# Tuning a minibinder against the flagellar secretion chaperone FliS

The target was the flagellar secretion chaperone FliS from Alphaproteobacteria.

Target sequence: MSNGEKLDSLFLVDNKEATVGAINNIKKIIKLTLDQIEQLKSEKVHNSKSIELCQNTIKNLYMLINTIDKERNTTISKDLDYLYKHCLFAVVRVRDHKDFDFLDGCIQILSDITEGWDRVGSAVKKAPAFG

Starting binder sequence: MEEEELEELAEELEEMFEASDGSPSERQRILFFVLLRIANFFFPDYFPFVRERARPNYPDYGEAAA

Computed backbone of the complex, before any changes:
Amino acid sequence: MSNGEKLDSLFLVDNKEATVGAINNIKKIIKLTLDQIEQLKSEKVHNSKSIELCQNTIKNLYMLINTIDKERNTTISKDLDYLYKHCLFAVVRVRDHKDFDFLDGCIQILSDITEGWDRVGSAVKKAPAFG
Amino acid sequence: MEEEELEELAEELEEMFEASDGSPSERQRILFFVLLRIANFFFPDYFPFVRERARPNYPDYGEAAA
């Protein structure tokens, strides 16, 4: 068995594990962001503590945006970028304008994206080409 | 059909890793790009649907930037 064949076999195994791990990391960040936004919605206050929560939420949203490779753009990359920036808008409205009206939309968006990543993760786990 | 498209994606991932500088940040970007391609292959209408459902009743994003 040549080194190239061994490398290809190891690469395919590494790809499935790496791909599932990347999905889990994305879902973890989204879950944290959802918890923060749910807290903003439920408390519905504007003070130094809630402003700090907004800043942390914005930081998490930028982490998600930075997973998108702008040089290797796809249609779905543009859709995800739009959706994450929509959530940024919603949290900035709370921080800067005491406007909580967009948080429900944000929660729906992040929940839908999580479902999307759940579906992709299931497909990757079943894919022989990656395993 | 599905297997052929997945084989093309796996080959593309290999080519991108071979062309990369090997840095962890570049590998992460490649993995996320391939994830988006997989999402488009299996669920091509899903994220566009999420975007379209979110679109109404929102003002210009120019005010949202922090």

All structures and shifts in binding described here came from computation, not from measurement.

## 1. F17L

In the starting design, F17 on the binder's first helix only grazed target N15. Replacing it with leucine left predicted binding essentially unchanged. L17 made no consistent contact with FliS, which suggested that the ring had been contributing little in this setting. The starting sequence remained the working design.

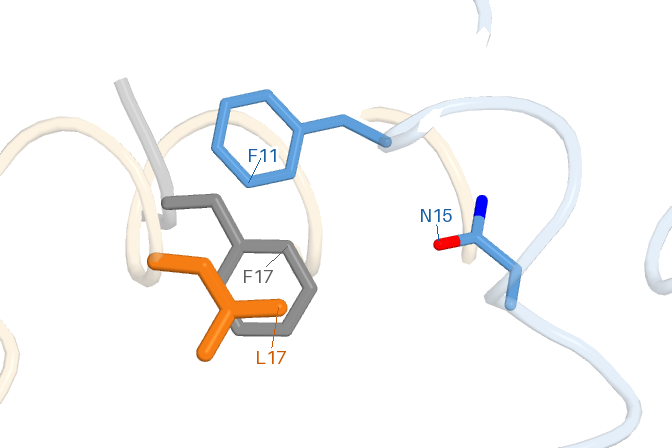
F17L beside target F11 and N15, with the old side chain in gray, the new one in orange and target residues in blue. Dashes in these pictures mark polar contacts in a single prediction; the text counts only contacts that most of the models share.

## 2. I38V and R51K

Binder I38, on helix 2, rested against target V120 and F130. R51, on helix 3, lay against target D79 and Y82 and formed a salt bridge with D79. The two changes were predicted to be tolerated, but were not kept. Both new residues retained those contacts, probably because valine was still hydrophobic and lysine still offered a positive charge on a long, flexible chain.

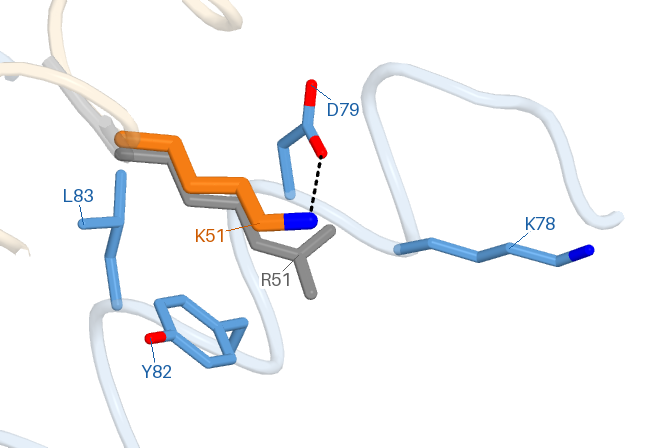
R51K with target K78, D79, Y82 and L83.

## 3. I30V and F32Y

On binder helix 2, I30 lightly brushed target R72, while F32 nestled against target A22, I26 and T67. This variant was expected to be a weaker binder and was dropped. It could not be placed reliably on FliS, so the contacts offered no explanation, and neither change could be blamed alone.

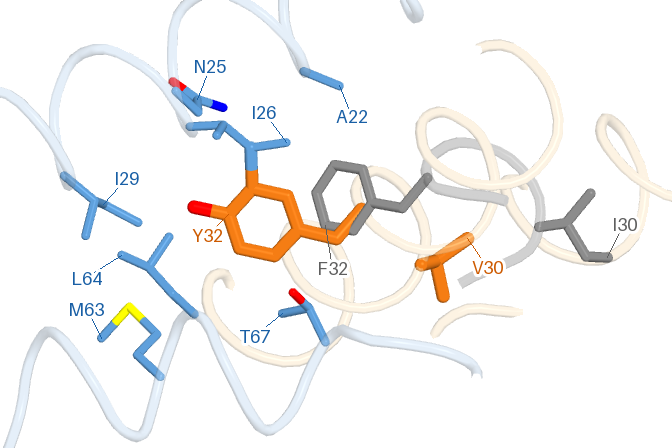
F32Y and I30V, shown with target residues including A22, I26 and T67.

## 4. L35E and R55Y

Binder L35, on helix 2, sat against target T19, I23 and W117, and R55 on helix 3 just reached target Y82. Predicted binding was sharply reduced, and the working design stood. No dependable bound arrangement emerged. One plausible cause was the cost of stripping water from a charged glutamate beside nonpolar target side chains, although R55Y may also have contributed.

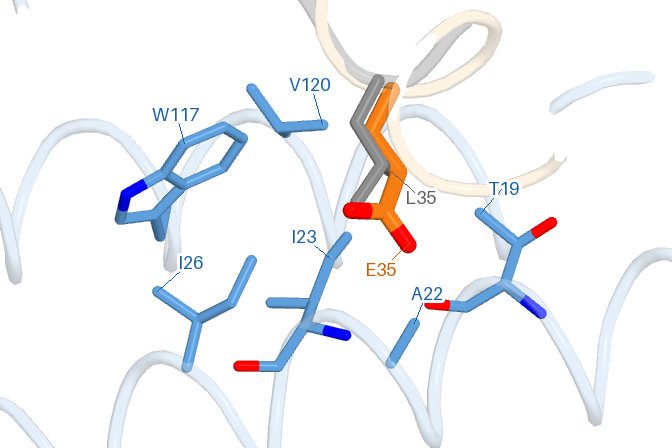
L35E among target T19, A22, I23, I26, W117 and V120.

## 5. E14Q and P48R

Both binder residues had been marginal: E14 on helix 1 skimmed target L12, and P48 on helix 3 skimmed target D79. The calculation favored this variant, which became the working design.

R48 now leaned on target D79, forming a salt bridge and a hydrogen bond involving the backbone. Q14 made only faint contact with target F11 and N15. The new charge pair was an attractive explanation, but removing a proline can also steady a helix, and the effect of neutralizing position 14 was not tested separately.

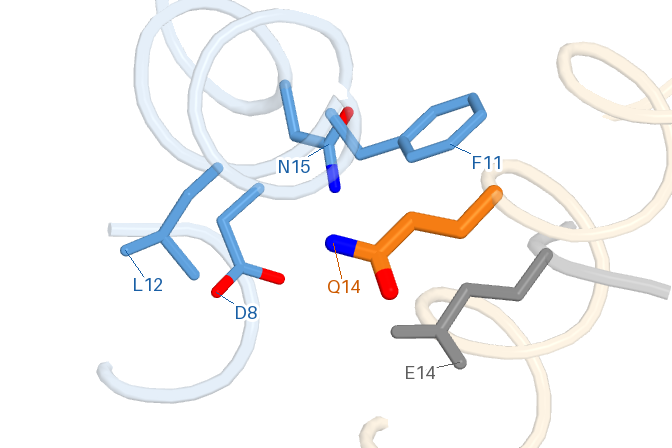
E14Q near target D8, F11, L12 and N15.

## 6. L31M and R53K

Binder L31 on helix 2 contacted target A18, and R53 on helix 3 formed a salt bridge with target D112. The predicted effect was neutral, so neither change was carried forward. K53 preserved the bridge and also met target Q108, whereas M31 only brushed target A18 and A22. Keeping the chemical character of both positions apparently altered little.

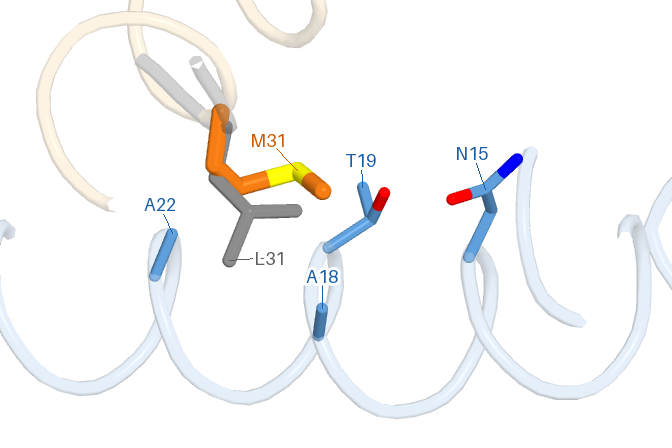
L31M alongside target N15, A18, T19 and A22.

## 7. L13Q and L31A

In the working design, L13 on helix 1 lay against target N15, and L31 on helix 2 against target A18. Replacing these leucines was predicted to be advantageous, and both changes joined the working design.

Q13 formed hydrogen bonds with target N15 and T19, while the small A31 still reached target A18, as binder F17 now did too. An amide probably suited those polar partners better than leucine, whose side chain cannot hydrogen bond. Trimming position 31 may also have let helix 1 settle closer.

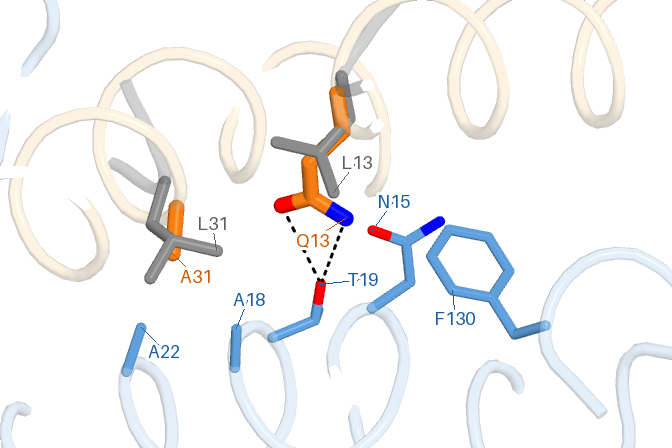
L13Q and L31A with target N15, A18, T19, A22 and F130.

## 8. A39N and F47E

Binder A39 on helix 2 faced target W117 and V120. F47 on helix 3 occupied a hydrophobic patch formed by target I76, L80, I113, G116 and W117. The predicted effect was strongly negative, and the variant was discarded. Its position on FliS was uncertain, but both changes put polar groups where nonpolar ones had fitted, so either could have spoiled the packing around target W117.

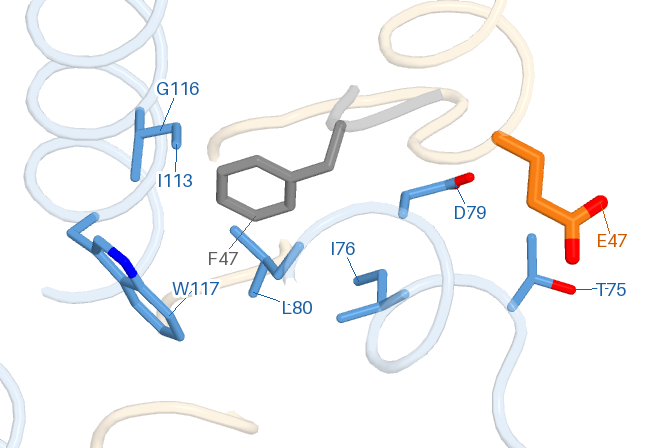
F47E, overlaid on the earlier design's pose, with target residues including I76, L80, I113 and W117.

## 9. A10L

A10, on binder helix 1, touched target F130 and made a backbone hydrogen bond with target N15. With leucine there, predicted binding was improved, and the change entered the working design.

L10 spread across target L12, N15 and K16. Binder Q14 gained a hydrogen bond to target N15, and binder R53 recovered a salt bridge to target D112 that had lapsed in variant 7. Because this change came alone, it could take the credit. The larger side chain likely covered surface that alanine could not reach, including the hydrocarbon stem of the lysine.

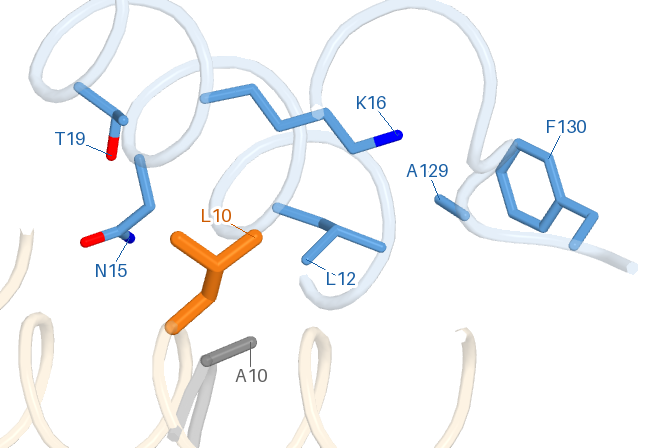
A10L with target L12, N15, K16, T19, A129 and F130.

## 10. F33R and L36Q

On binder helix 2, F33 rested on target D69, and L36 fitted against target I68, I76 and W117. This pair was predicted to be severely damaging and was rejected.

R33 formed salt bridges with target D69 and E71, and Q36 hydrogen bonded to target S77 and the D69 backbone. However, Q36 no longer met target I76 or W117, the binder shifted, and its L10 lost its contacts. The new polar interactions apparently could not repay the lost hydrophobic packing.

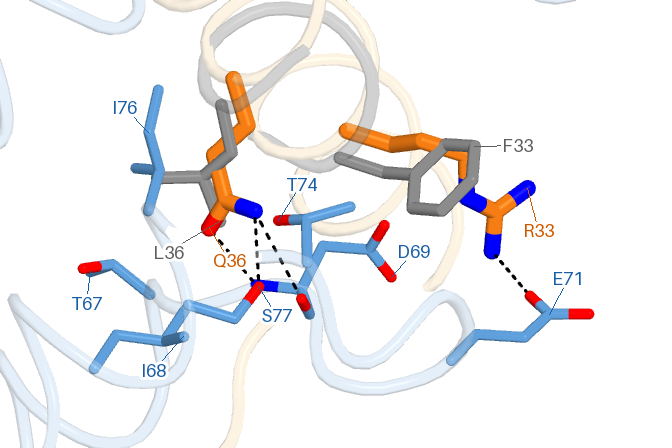
L36Q and F33R with target residues including I68, D69, E71, I76 and S77.

## 11. L6A and R55I

Binder L6 on helix 1 made glancing contact with target K16, V124 and A127, while R55 on helix 3 had no stable partner. The calculation strongly disfavored this variant, and the working design was retained.

I55 found target Y82, H86 and I109, but A6 had no lasting contact, binder L10 lost target L12, and binder Q13 lost its hydrogen bonds to target N15. Loosening helix 1 may have outweighed the new packing, though which change caused it was unclear.

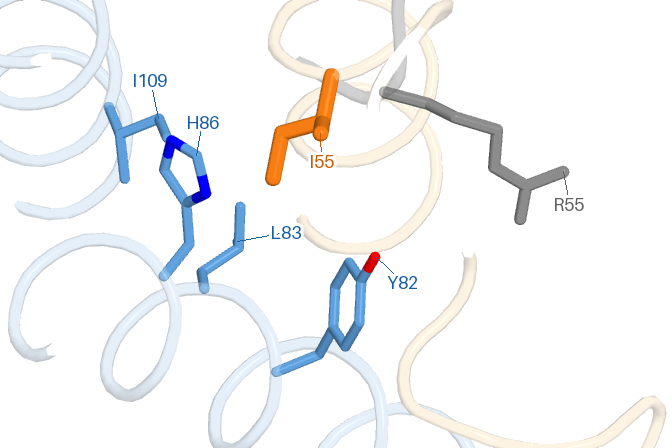
R55I beside target Y82, L83, H86 and I109.

## 12. L35A

By now, binder L35 on helix 2 contacted target A22, I23 and W117. Shortening it to alanine was predicted to be tolerated, though the working design kept leucine. A35 still met target I23 and W117, and binder Q13 and A31 picked up contacts nearby. Together with variant 4, this suggested that nonpolar character mattered more here than size.

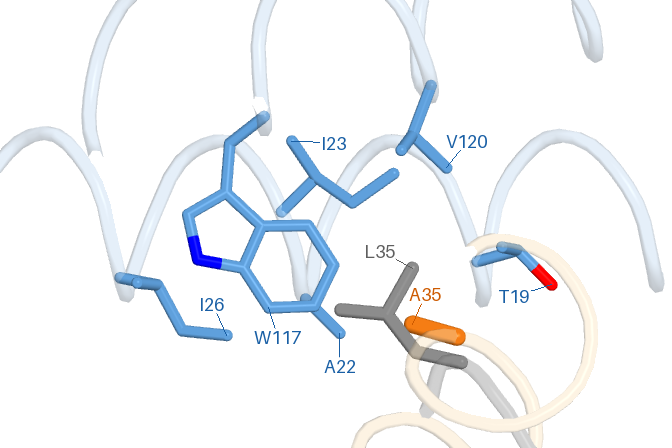
L35A facing target T19, A22, I23, I26, W117 and V120.

## 13. A31V and F43L

Binder A31 on helix 2 now only grazed target A18 and A22. F43, in the following loop, covered target R119, V120 and A123. Predicted binding was about the same, and the changes were set aside. V31 reached target A18, and L43 settled on target G116, R119 and V120, so the loop seemed to manage with a hydrophobic side chain that lacked a ring.

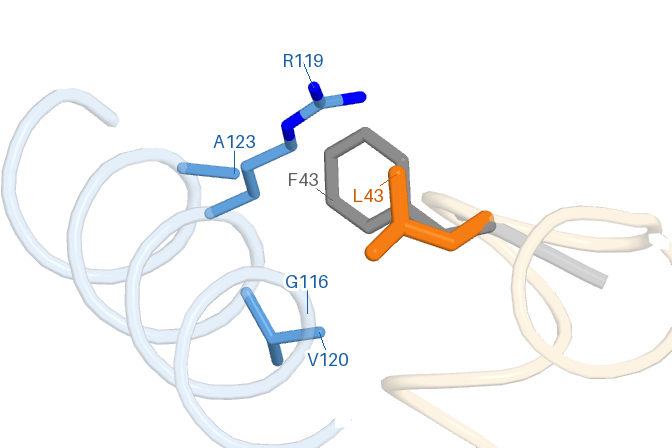
F43L next to target G116, R119, V120 and A123.

## 14. E3T and N57L

E3, early in binder helix 1, lightly touched target A127 and P128. N57, in the loop after helix 3, had no regular contact with FliS. The variant was expected to be a much weaker binder and went no further.

L57 engaged target G105 and Q108, while T3 had no steady partner. The binder moved, and its L10 came away from target L12 and K16. A new contact at one end may have drawn it off the other, but a role for E3T could not be excluded.

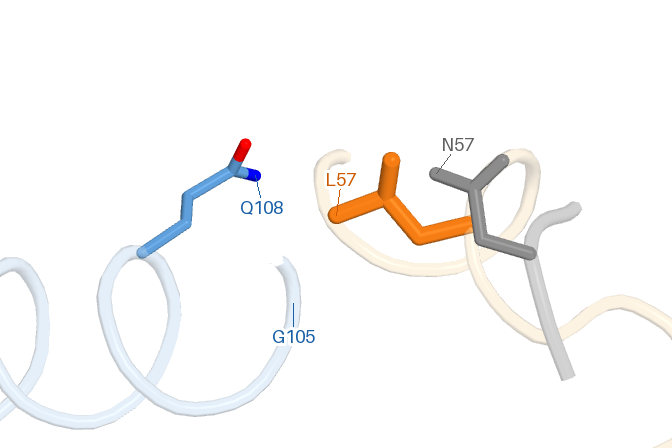
N57L with target G105 and Q108.

## 15. F32Y and R51K

Binder F32 on helix 2 still lay against target A22, I26 and T67. R51 on helix 3 ran along target D79, Y82 and L83, with its salt bridge to D79. The calculation showed no clear preference, so the working design stayed.

Both replacements kept those contacts, although binder R48 lost its own bridge to target D79. Tyrosine thus appeared to fit at position 32, hinting that the result in variant 3 had depended on I30V or on the earlier sequence background.

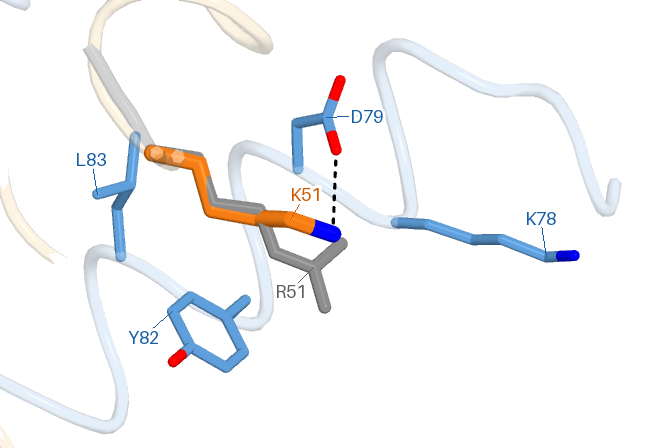
R51K alongside target K78, D79, Y82 and L83.

## 16. E18Q and R51F

Binder E18 on helix 1 had no persistent partner, whereas R51 paired with target D79 and touched target Y82 and L83. Predicted binding was greatly reduced, and neither change was adopted.

Q18 stayed out of contact. F51 touched the same neighbors as arginine but could not form the salt bridge. The binder also shifted, pulling its L10 from target L12 and K16. Since lysine had been tolerated at position 51, the missing charge was a likely cause, though E18Q was not tested alone.

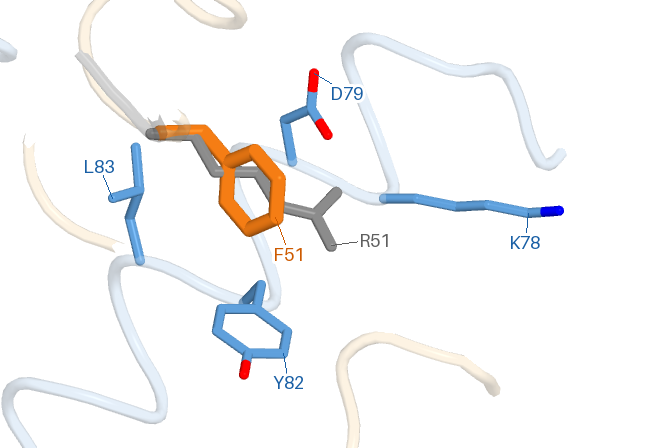
R51F with target K78, D79, Y82 and L83.

## 17. N40W and R51S

Binder N40 on helix 2 contacted target T74 and I76 and hydrogen bonded to the I76 backbone. R51 again began with its bridge to target D79, beside Y82 and L83. The predicted effect was negative, and the working design was left as it was.

W40 only skimmed target I76 and lacked the hydrogen bond. S51 still touched target D79 and L83 but lost Y82 and the salt bridge. Either missing polar interaction could have explained the decline.

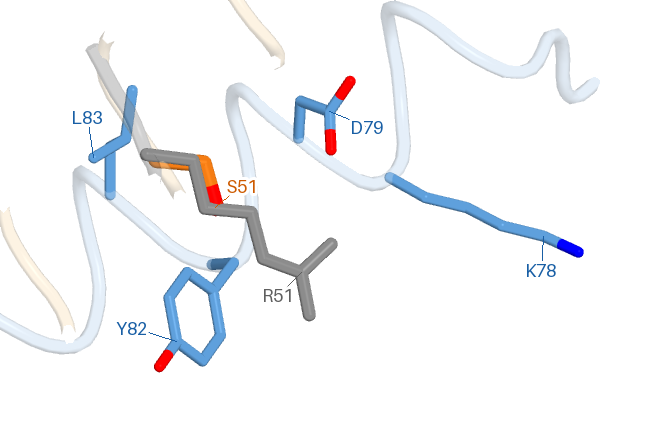
R51S near target K78, D79, Y82 and L83.

## The resulting design

The best design was variant 9, carrying A10L, L13Q, E14Q, L31A and P48R. It was expected to be a far stronger binder than the starting design, and its interface was modelled with confidence.

Final binder sequence: MEEEELEELLEEQQEMFEASDGSPSERQRIAFFVLLRIANFFFPDYFRFVRERARPNYPDYGEAAA

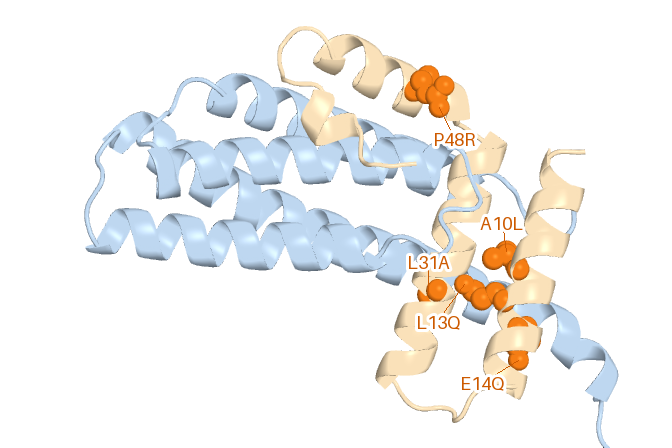
The final complex, with FliS in pale blue, the binder in pale orange and side chains that differ from the start as orange spheres.

## What the predictions favored against FliS

The favored designs shared a hydrophobic center, with binder L35, L36, A39 and F47 covering the surface around target I23, I76, L80 and W117, flanked by binder F32 and F43. Size had some latitude: alanine at 35, leucine at 43 and, in one setting, tyrosine at 32 were tolerated.

Around that center, the predictions favored leucine at binder position 10, against target L12 and K16, and designs with glutamines at 13 and 14 to hydrogen bond with target N15. They also favored designs that kept binder N40 by the target I76 backbone and presented positive charge to target D79, through arginine at 48 and arginine or lysine at 51.

The features to avoid, all inferred from paired changes, were polar or charged residues in the hydrophobic center, loss of charge at binder position 51, and hydrophobic additions at 55 or 57. New contacts elsewhere brought no predicted benefit when helix 1 lost its hold around target L12, N15 and K16.